# Editing a helical minibinder against a CBS domain protein

The target, a CBS domain-containing protein from Nitrospinaceae: MFEKLKAIKVSTVMTQPVVCSSADTSARDILEKLNSSGFSGMPICEENIVLGIVSEKDIMQLLLQGKSLSSTFASEFMTRDVITADQNCYMLSVVKSFIDNQILRLPITDQGKLVGIITRHDLLKFILDATPEFSLVP

The starting binder: MSREERRIVDEAEEEMVEYFQRNVPRLLEAENRGDTEGLIRYAEQILDDFLEMFEILFRRLREERERERRRRRRQ

Co-folded model of the target and the binder:
């Protein structure tokens, strides 16, 4: 396991293509994208530069505050201090980032441009595939 | 990586293999039953436990590097 984490690049594990939205996308439209894609969160980007991240939890918080989802935009509620990783980093760096930063998803970049994402599902799949006893798990 | 660090990694990996041998069959059994809720629950638990085991591993490696640094200063 540890040797594989040191040897395998993020680019071979990440989800592609990555679903994202612009900073001027409404919370309602973002929620529809999350529901249709099955993801619980997505990057907010401009010209493939990651500006932030939004989640279903963030959108539910807007409702609890009495805000209109159709007139509240990603720029108003997105998390701006986004942890990302370069696609040429190794999976050991990804595992460490999830632990140290307590994140649920990690946008992956190539020279600062968004190219993919590592989700908790992607990480679990990697772990199961890297263990010989579990190689038969779909 | 030093011999002591390799020993720490090998011990952690053995513990992880034992954990997966105990817990992956439950995941597969839930899948065979068509228990979607159970499948998701076991998958999330396995990932959470994996991250915790790696957090412990990273802490042990950090502590060993500090011990090695102290030994170097005495030499």

Two binder helices cover a largely hydrophobic site. Helix 1 reaches target F2, I127 and F134. Helix 2 runs across target L92, V95, I99, L123 and L124, with its E44 and D48 forming salt bridges to target R120. All structures here are modeled, so every effect on binding is a prediction, not a measurement.

Edits always name binder residues, and each variant is compared with the parent, the best design up to that point.

## L28K/L47K/L57F/L61I

With L28K/L47K/L57F/L61I, predicted association deteriorates sharply, and no reliable pose emerges. In the parent, L47 lies against target R120, L123 and L124, L57 and L61 touch target F2, and L28 grazes target V137. A lysine between an arginine and two leucines is a plausible culprit, though it is not tested alone.

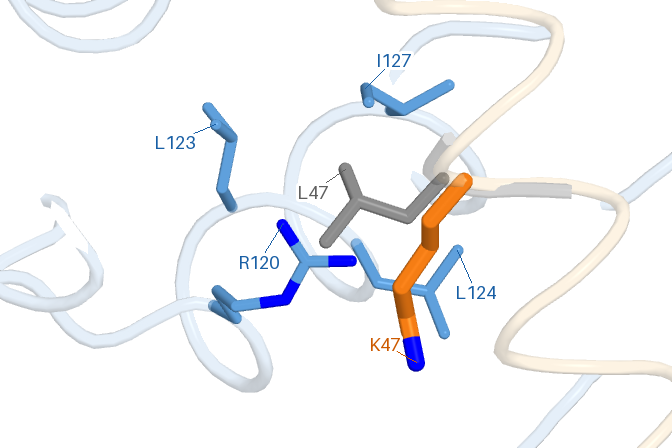
L47K overlaid on the parent's pose near target R120, L123, L124 and I127, with the old side chain gray, the new one orange and target residues blue. Each close-up shows one of several predicted models, with close polar atoms joined by dashes; the text follows the consensus of the predictions, so the two can differ.

## E13F

The E13F variant is predicted to be a far weaker binder, with no dependable placement. E13 hydrogen-bonds to the backbone of target F2. Phenylalanine cannot do that, and may be too bulky beside the target's N-terminus.

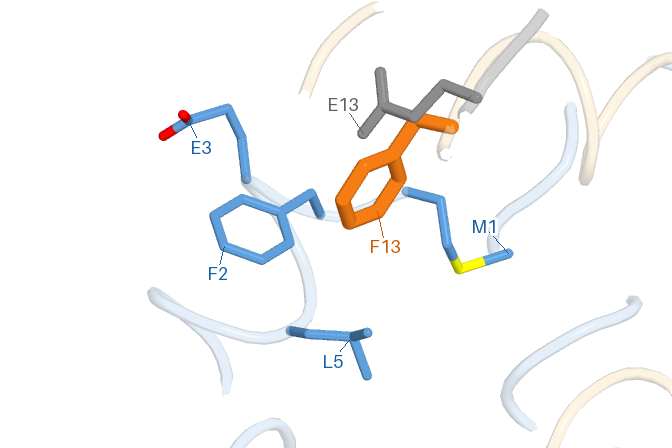
E13F overlaid on the parent's pose, with target M1, F2, E3 and L5.

## E13V/V17R/L47E/F58D

Once E13V/V17R/L47E/F58D is introduced, modeled binding is much looser and the pose uncertain. Valine removes the hydrogen-bonding group at 13, while V17 had only brushed target E133. Carboxylates replace both L47 and F58, whose ring covered target L92, V95, K96 and I99. Burying those charges is probably costly.

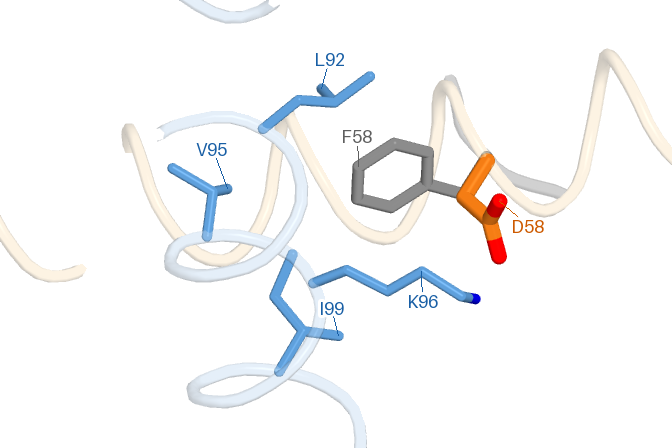
F58D overlaid on the parent's pose, with target L92, V95, K96 and I99.

## F20I/A43V/F50L/L51G

F20I/A43V/F50L/L51G likely disfavors complex formation strongly, leaving no credible pose. Three hydrophobic contacts lose bulk together: F20 against target I127 and F134, F50 against target M1 and I127, and L51 against target I99. Glycine may also destabilize helix 2. A43 was only marginally near target L124.

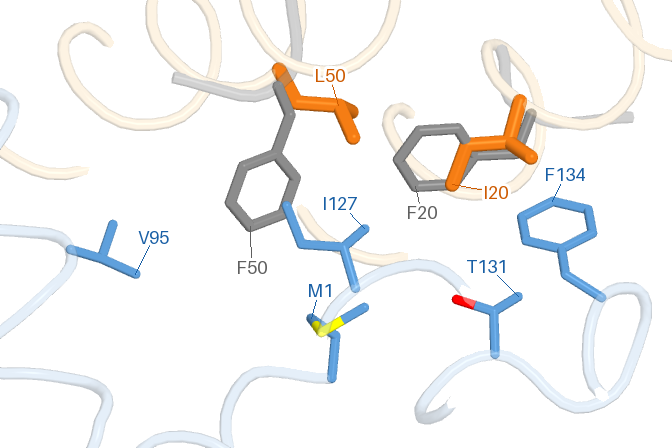
F20I and F50L overlaid on the parent's pose, with target M1, V95, I127, T131 and F134.

## L39Y

The predicted outcome of L39Y is improved engagement, and this variant becomes the parent. Neither side chain touches the target consistently, and binder L47 loses contact with target L124, so the contacts do not explain the gain.

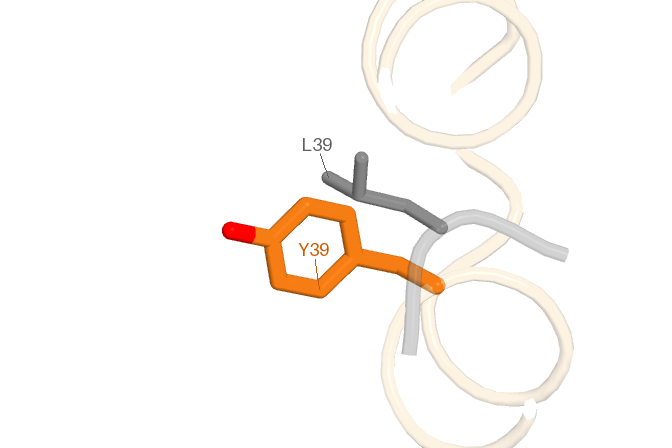
L39Y, with no target residue near enough to draw.

## E13V/M16W/D48Q/L57K

With E13V/M16W/D48Q/L57K, computed association falls steeply and the binder finds no settled position. The edits remove the groups behind E13's hydrogen bond and D48's salt bridge to target R120, and put a charge where L57 met target F2. Any could matter, as could the added bulk at 16, previously without a steady contact.

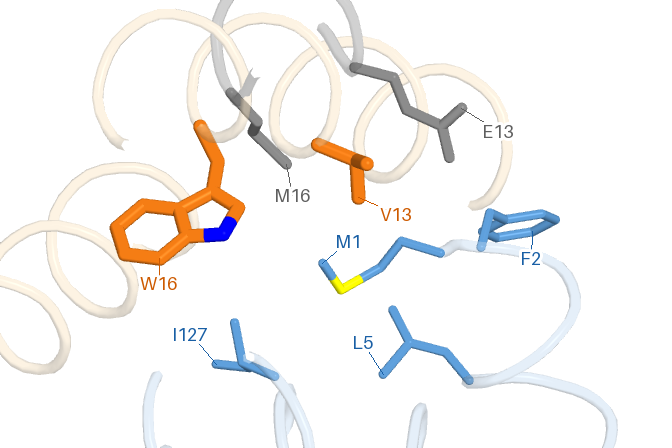
E13V and M16W, with target M1, F2, L5 and I127.

## E13Q/Q21N/F50L/F58I

The E13Q/Q21N/F50L/F58I variant is a much weaker binder in the prediction. Q13 loses the backbone hydrogen bond, and N21 skims only target F134. L50 keeps target I127 but releases M1 and V95, while I58 retains only K96 of the ring's partners. New contacts from binder M16, F20 and L47 apparently cannot offset the thinner hydrophobic cover.

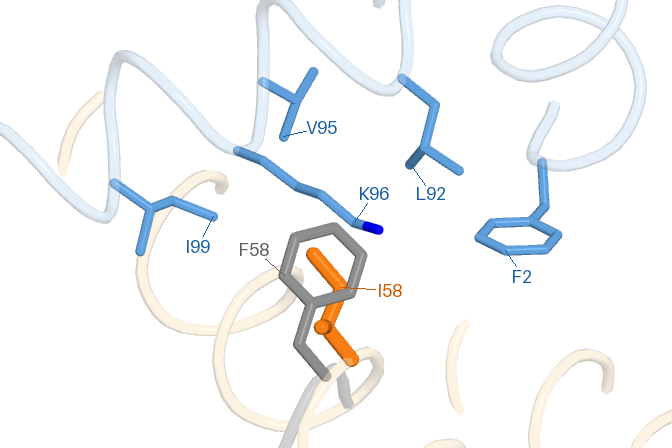
F58I, with target F2, L92, V95, K96 and I99.

## F20L/I46L/D48N/F58Q

Once F20L/I46L/D48N/F58Q is made, the binder is expected to bind more loosely. L20 trades target I127 for T131, and L46 settles against target L124. N48 reduces the salt bridge with target R120 to a hydrogen bond, and Q58 keeps only target K96. Binder F54 extends to target L92 and I99, perhaps cushioning the loss of the neighboring ring.

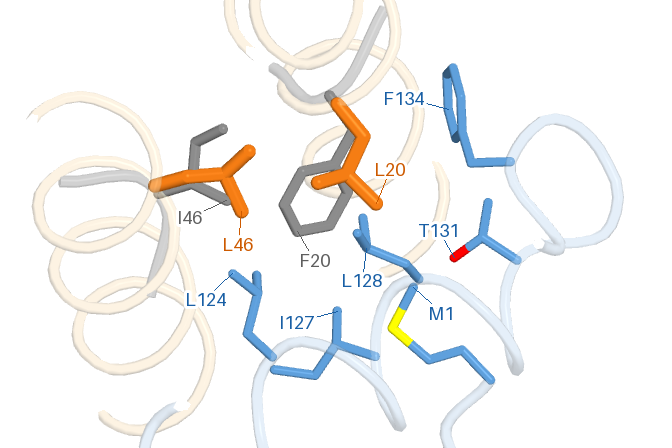
F20L and I46L, with target M1, L124, I127, L128, T131 and F134.

## L51I

L51I likely carries a large binding penalty, and the pose becomes unreliable. L51 rests against target F98 and I99. Isoleucine is just as hydrophobic but branches closer to the backbone, which suggests that shape matters here.

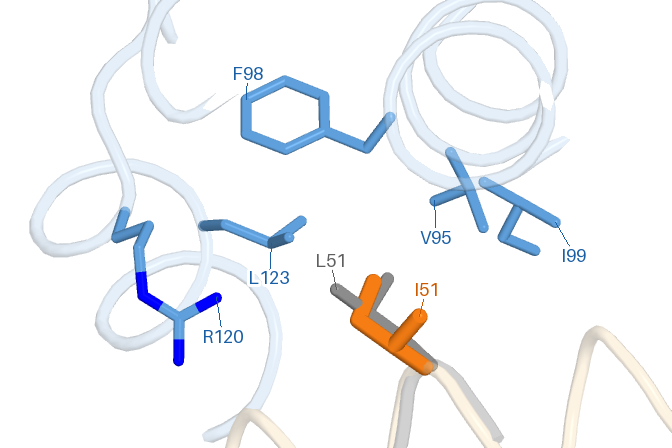
L51I, with target V95, F98, I99, R120 and L123.

## E55L

The computed outcome of E55L is a loss of engagement. Leucine touches target I99 just as glutamate does, so the extra hydrophobicity buys no new partner. Binder F50 loses target V95 and binder L61 loses target F2, possibly outweighing the relief of binder R62 moving away from the like-charged target K96.

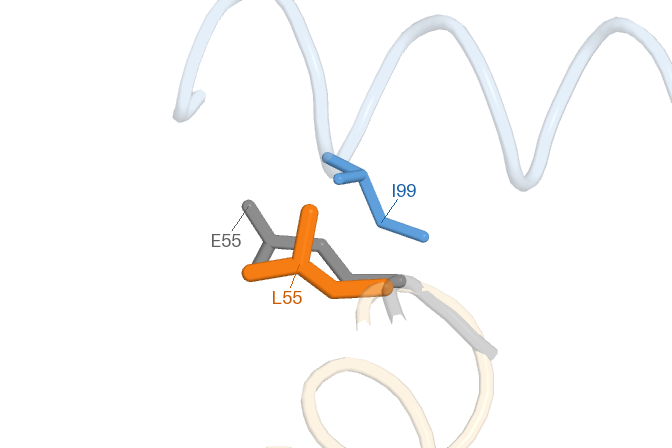
E55L, with target I99.

## E13D

With E13D, predicted association improves, and the edit is carried forward. The shorter acid only grazes target M1 and F2, without the former hydrogen bond. Elsewhere, binder R6 gains a salt bridge to target E3, M16 reaches target M1 and L27 reaches target L128, although F20 loses target F134. The benefit may come from a reseating of helix 1.

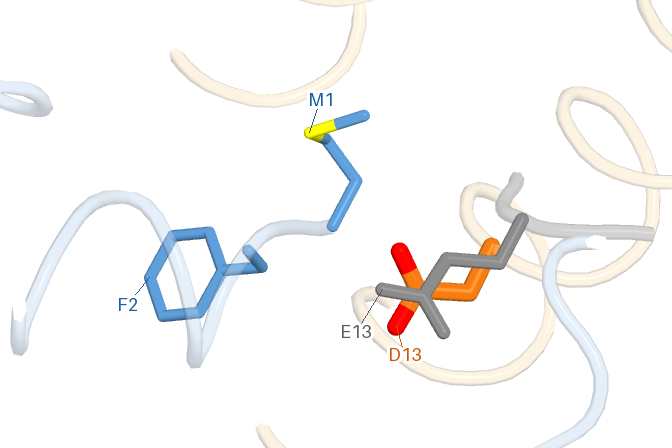
E13D, with target M1 and F2.

## F50L

The F50L variant is predicted to be weaker than the parent. The ring spans target M1, V95 and I127, whereas leucine reaches only I127. Binder F20 gains contacts, but V24 and L27 lose target L128 and F54 loses target F2. In this parent, the larger side chain seems to fill the space better.

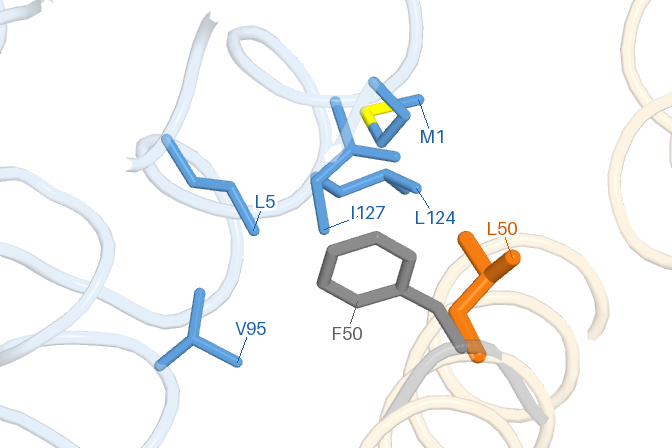
F50L, with target M1, L5, V95, L124 and I127.

## L28Y

Once L28Y is in place, modeled binding is about as before, so the parent stays. Leucine's contact with target F134 gives way to glancing ones with L128, F134 and S135. Binder F20 and Q21 pick up target F134, and D13 hydrogen-bonds to the target M1 backbone, so gains and losses may cancel.

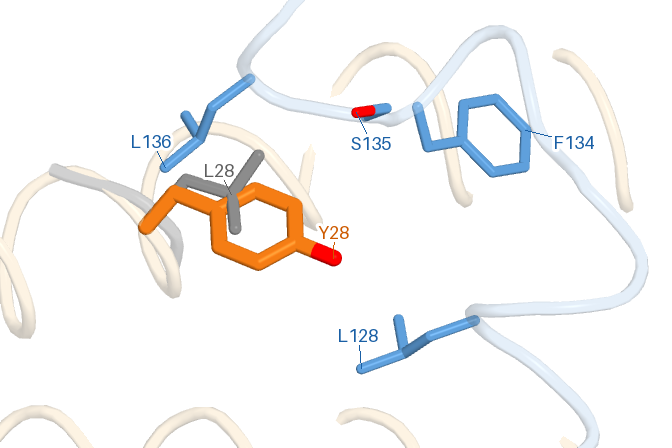
L28Y, with target L128, F134, S135 and L136.

## F20M/Q21R/E31R/E44D

F20M/Q21R/E31R/E44D likely favors complex formation, and all four edits are kept. Flexible M20 adds target L128 and F134 to I127. R21 forms a salt bridge with target E133 and leans on F134, while R31 just reaches target L136. E44 had come to make little contact with target R120, but D44 engages it through a salt bridge and a backbone hydrogen bond. Better charge pairing is a reasonable explanation, though no edit is isolated.

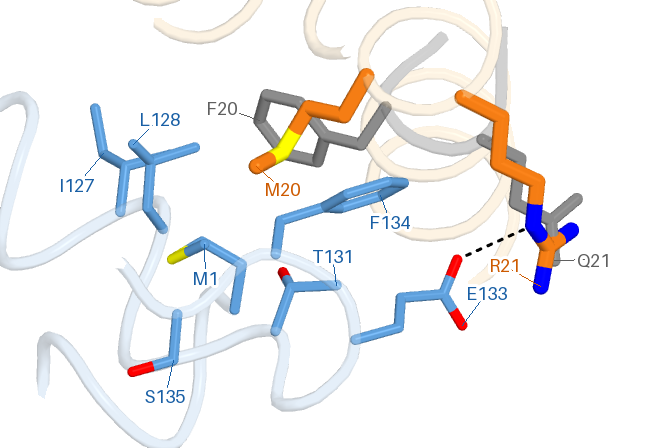
F20M and Q21R, with target M1, I127, L128, T131, E133, F134 and S135.

## Y39F/L47F/L51H/E55H

The expected outcome of Y39F/L47F/L51H/E55H is a large loss of engagement. F47 and H51 keep their predecessors' target partners, H55 hardly reaches target I99, and F39 loses a faint contact with target L136. These small changes explain little, but rigid rings may fit poorly where the leucines sat.

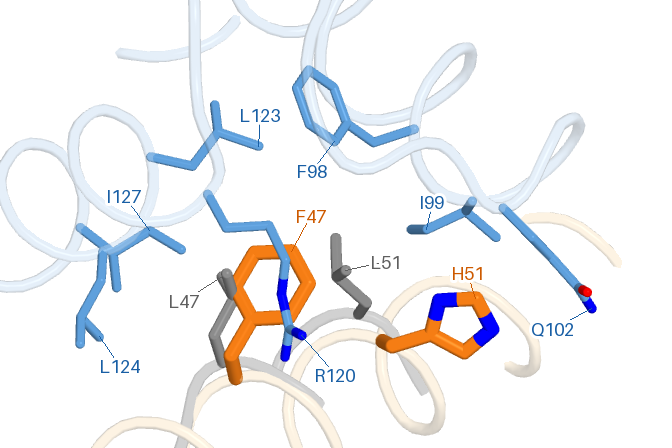
L47F and L51H, with target F98, I99, Q102, R120, L123, L124 and I127.

## L27Q/L47Q/F50L/L51S

With L27Q/L47Q/F50L/L51S, predicted association deteriorates badly and no trustworthy pose remains. L27 was only lightly touching target L128. Polar groups at 47 and 51, along with a smaller residue at 50, probably leave target I99, L123 and I127 poorly covered.

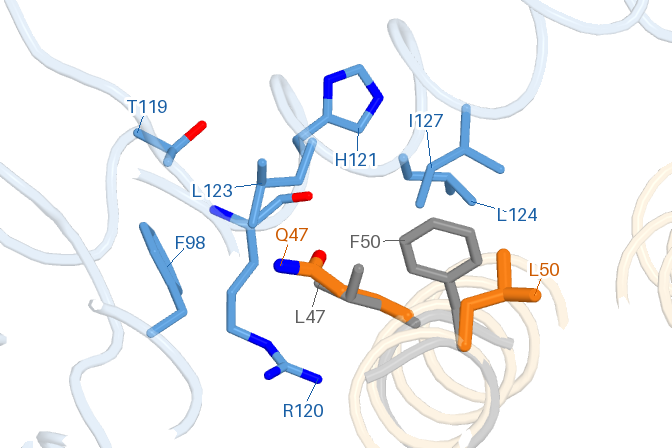
L47Q and F50L overlaid on the parent's pose, with target F98, T119, R120, H121, L123, L124 and I127.

## V9N/A12Y/F50L/E66R

The V9N/A12Y/F50L/E66R variant is a stronger binder in the prediction and replaces the parent. N9 loosens valine's contact with target F2, L50 gives up target M1, and neither Y12 nor R66 touches the target steadily. Meanwhile, binder Y39 gains target H121, L47 regains L124, and M20 exchanges I127 for T131, hinting at a shifted pose. F50L alone was unfavorable in an earlier parent, so it may be merely tolerated here.

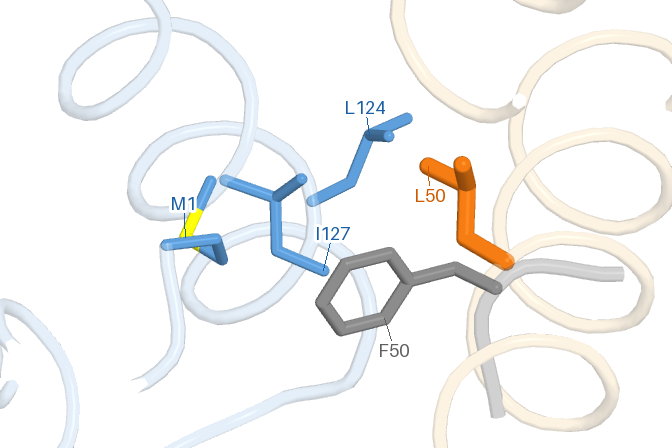
F50L, with target M1, L124 and I127.

## What the predictions favor

That last variant is the best overall, with a confidently modeled interface and far better predicted binding than the start. It carries V9N/A12Y/E13D/F20M/Q21R/E31R/L39Y/E44D/F50L/E66R.

Its sequence: MSREERRINDEYDEEMVEYMRRNVPRLLEARNRGDTEGYIRYADQILDDLLEMFEILFRRLREERRRERRRRRRQ

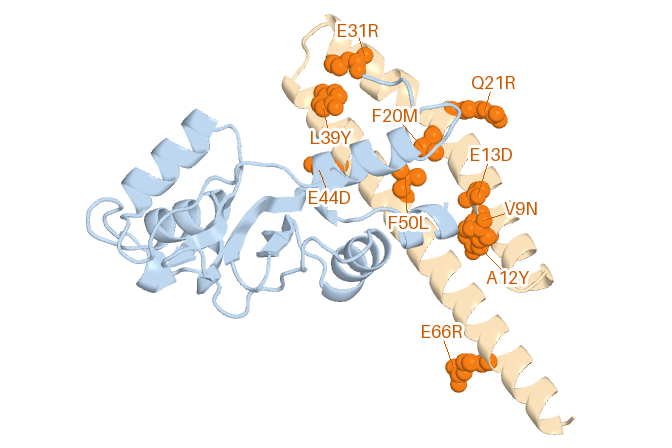
The final complex, with the target pale blue, the binder pale orange and side chains that differ from the start as orange spheres.

The predictions favor a hydrophobic stripe on binder helix 2: leucine at 47 against target R120, L123 and L124, leucine at 51 against I99, and phenylalanines at 54 and 58 over the patch around L5, L92 and V95. Position 50 covers target I127, with the suitable size apparently depending on context.

Around that stripe, the favored design pairs binder D44 and D48 with target R120, R21 with E133, and Y39 with H121. Aspartate at 13 suits the target's N-terminal backbone, and M20 and V24 cover target F134.

The models argue against phenylalanine at 13, isoleucine at 51 and leucine at 55, each tested alone. Charged or polar replacements at 47, 51 and 58 also look worth avoiding, although that evidence comes only from combined edits.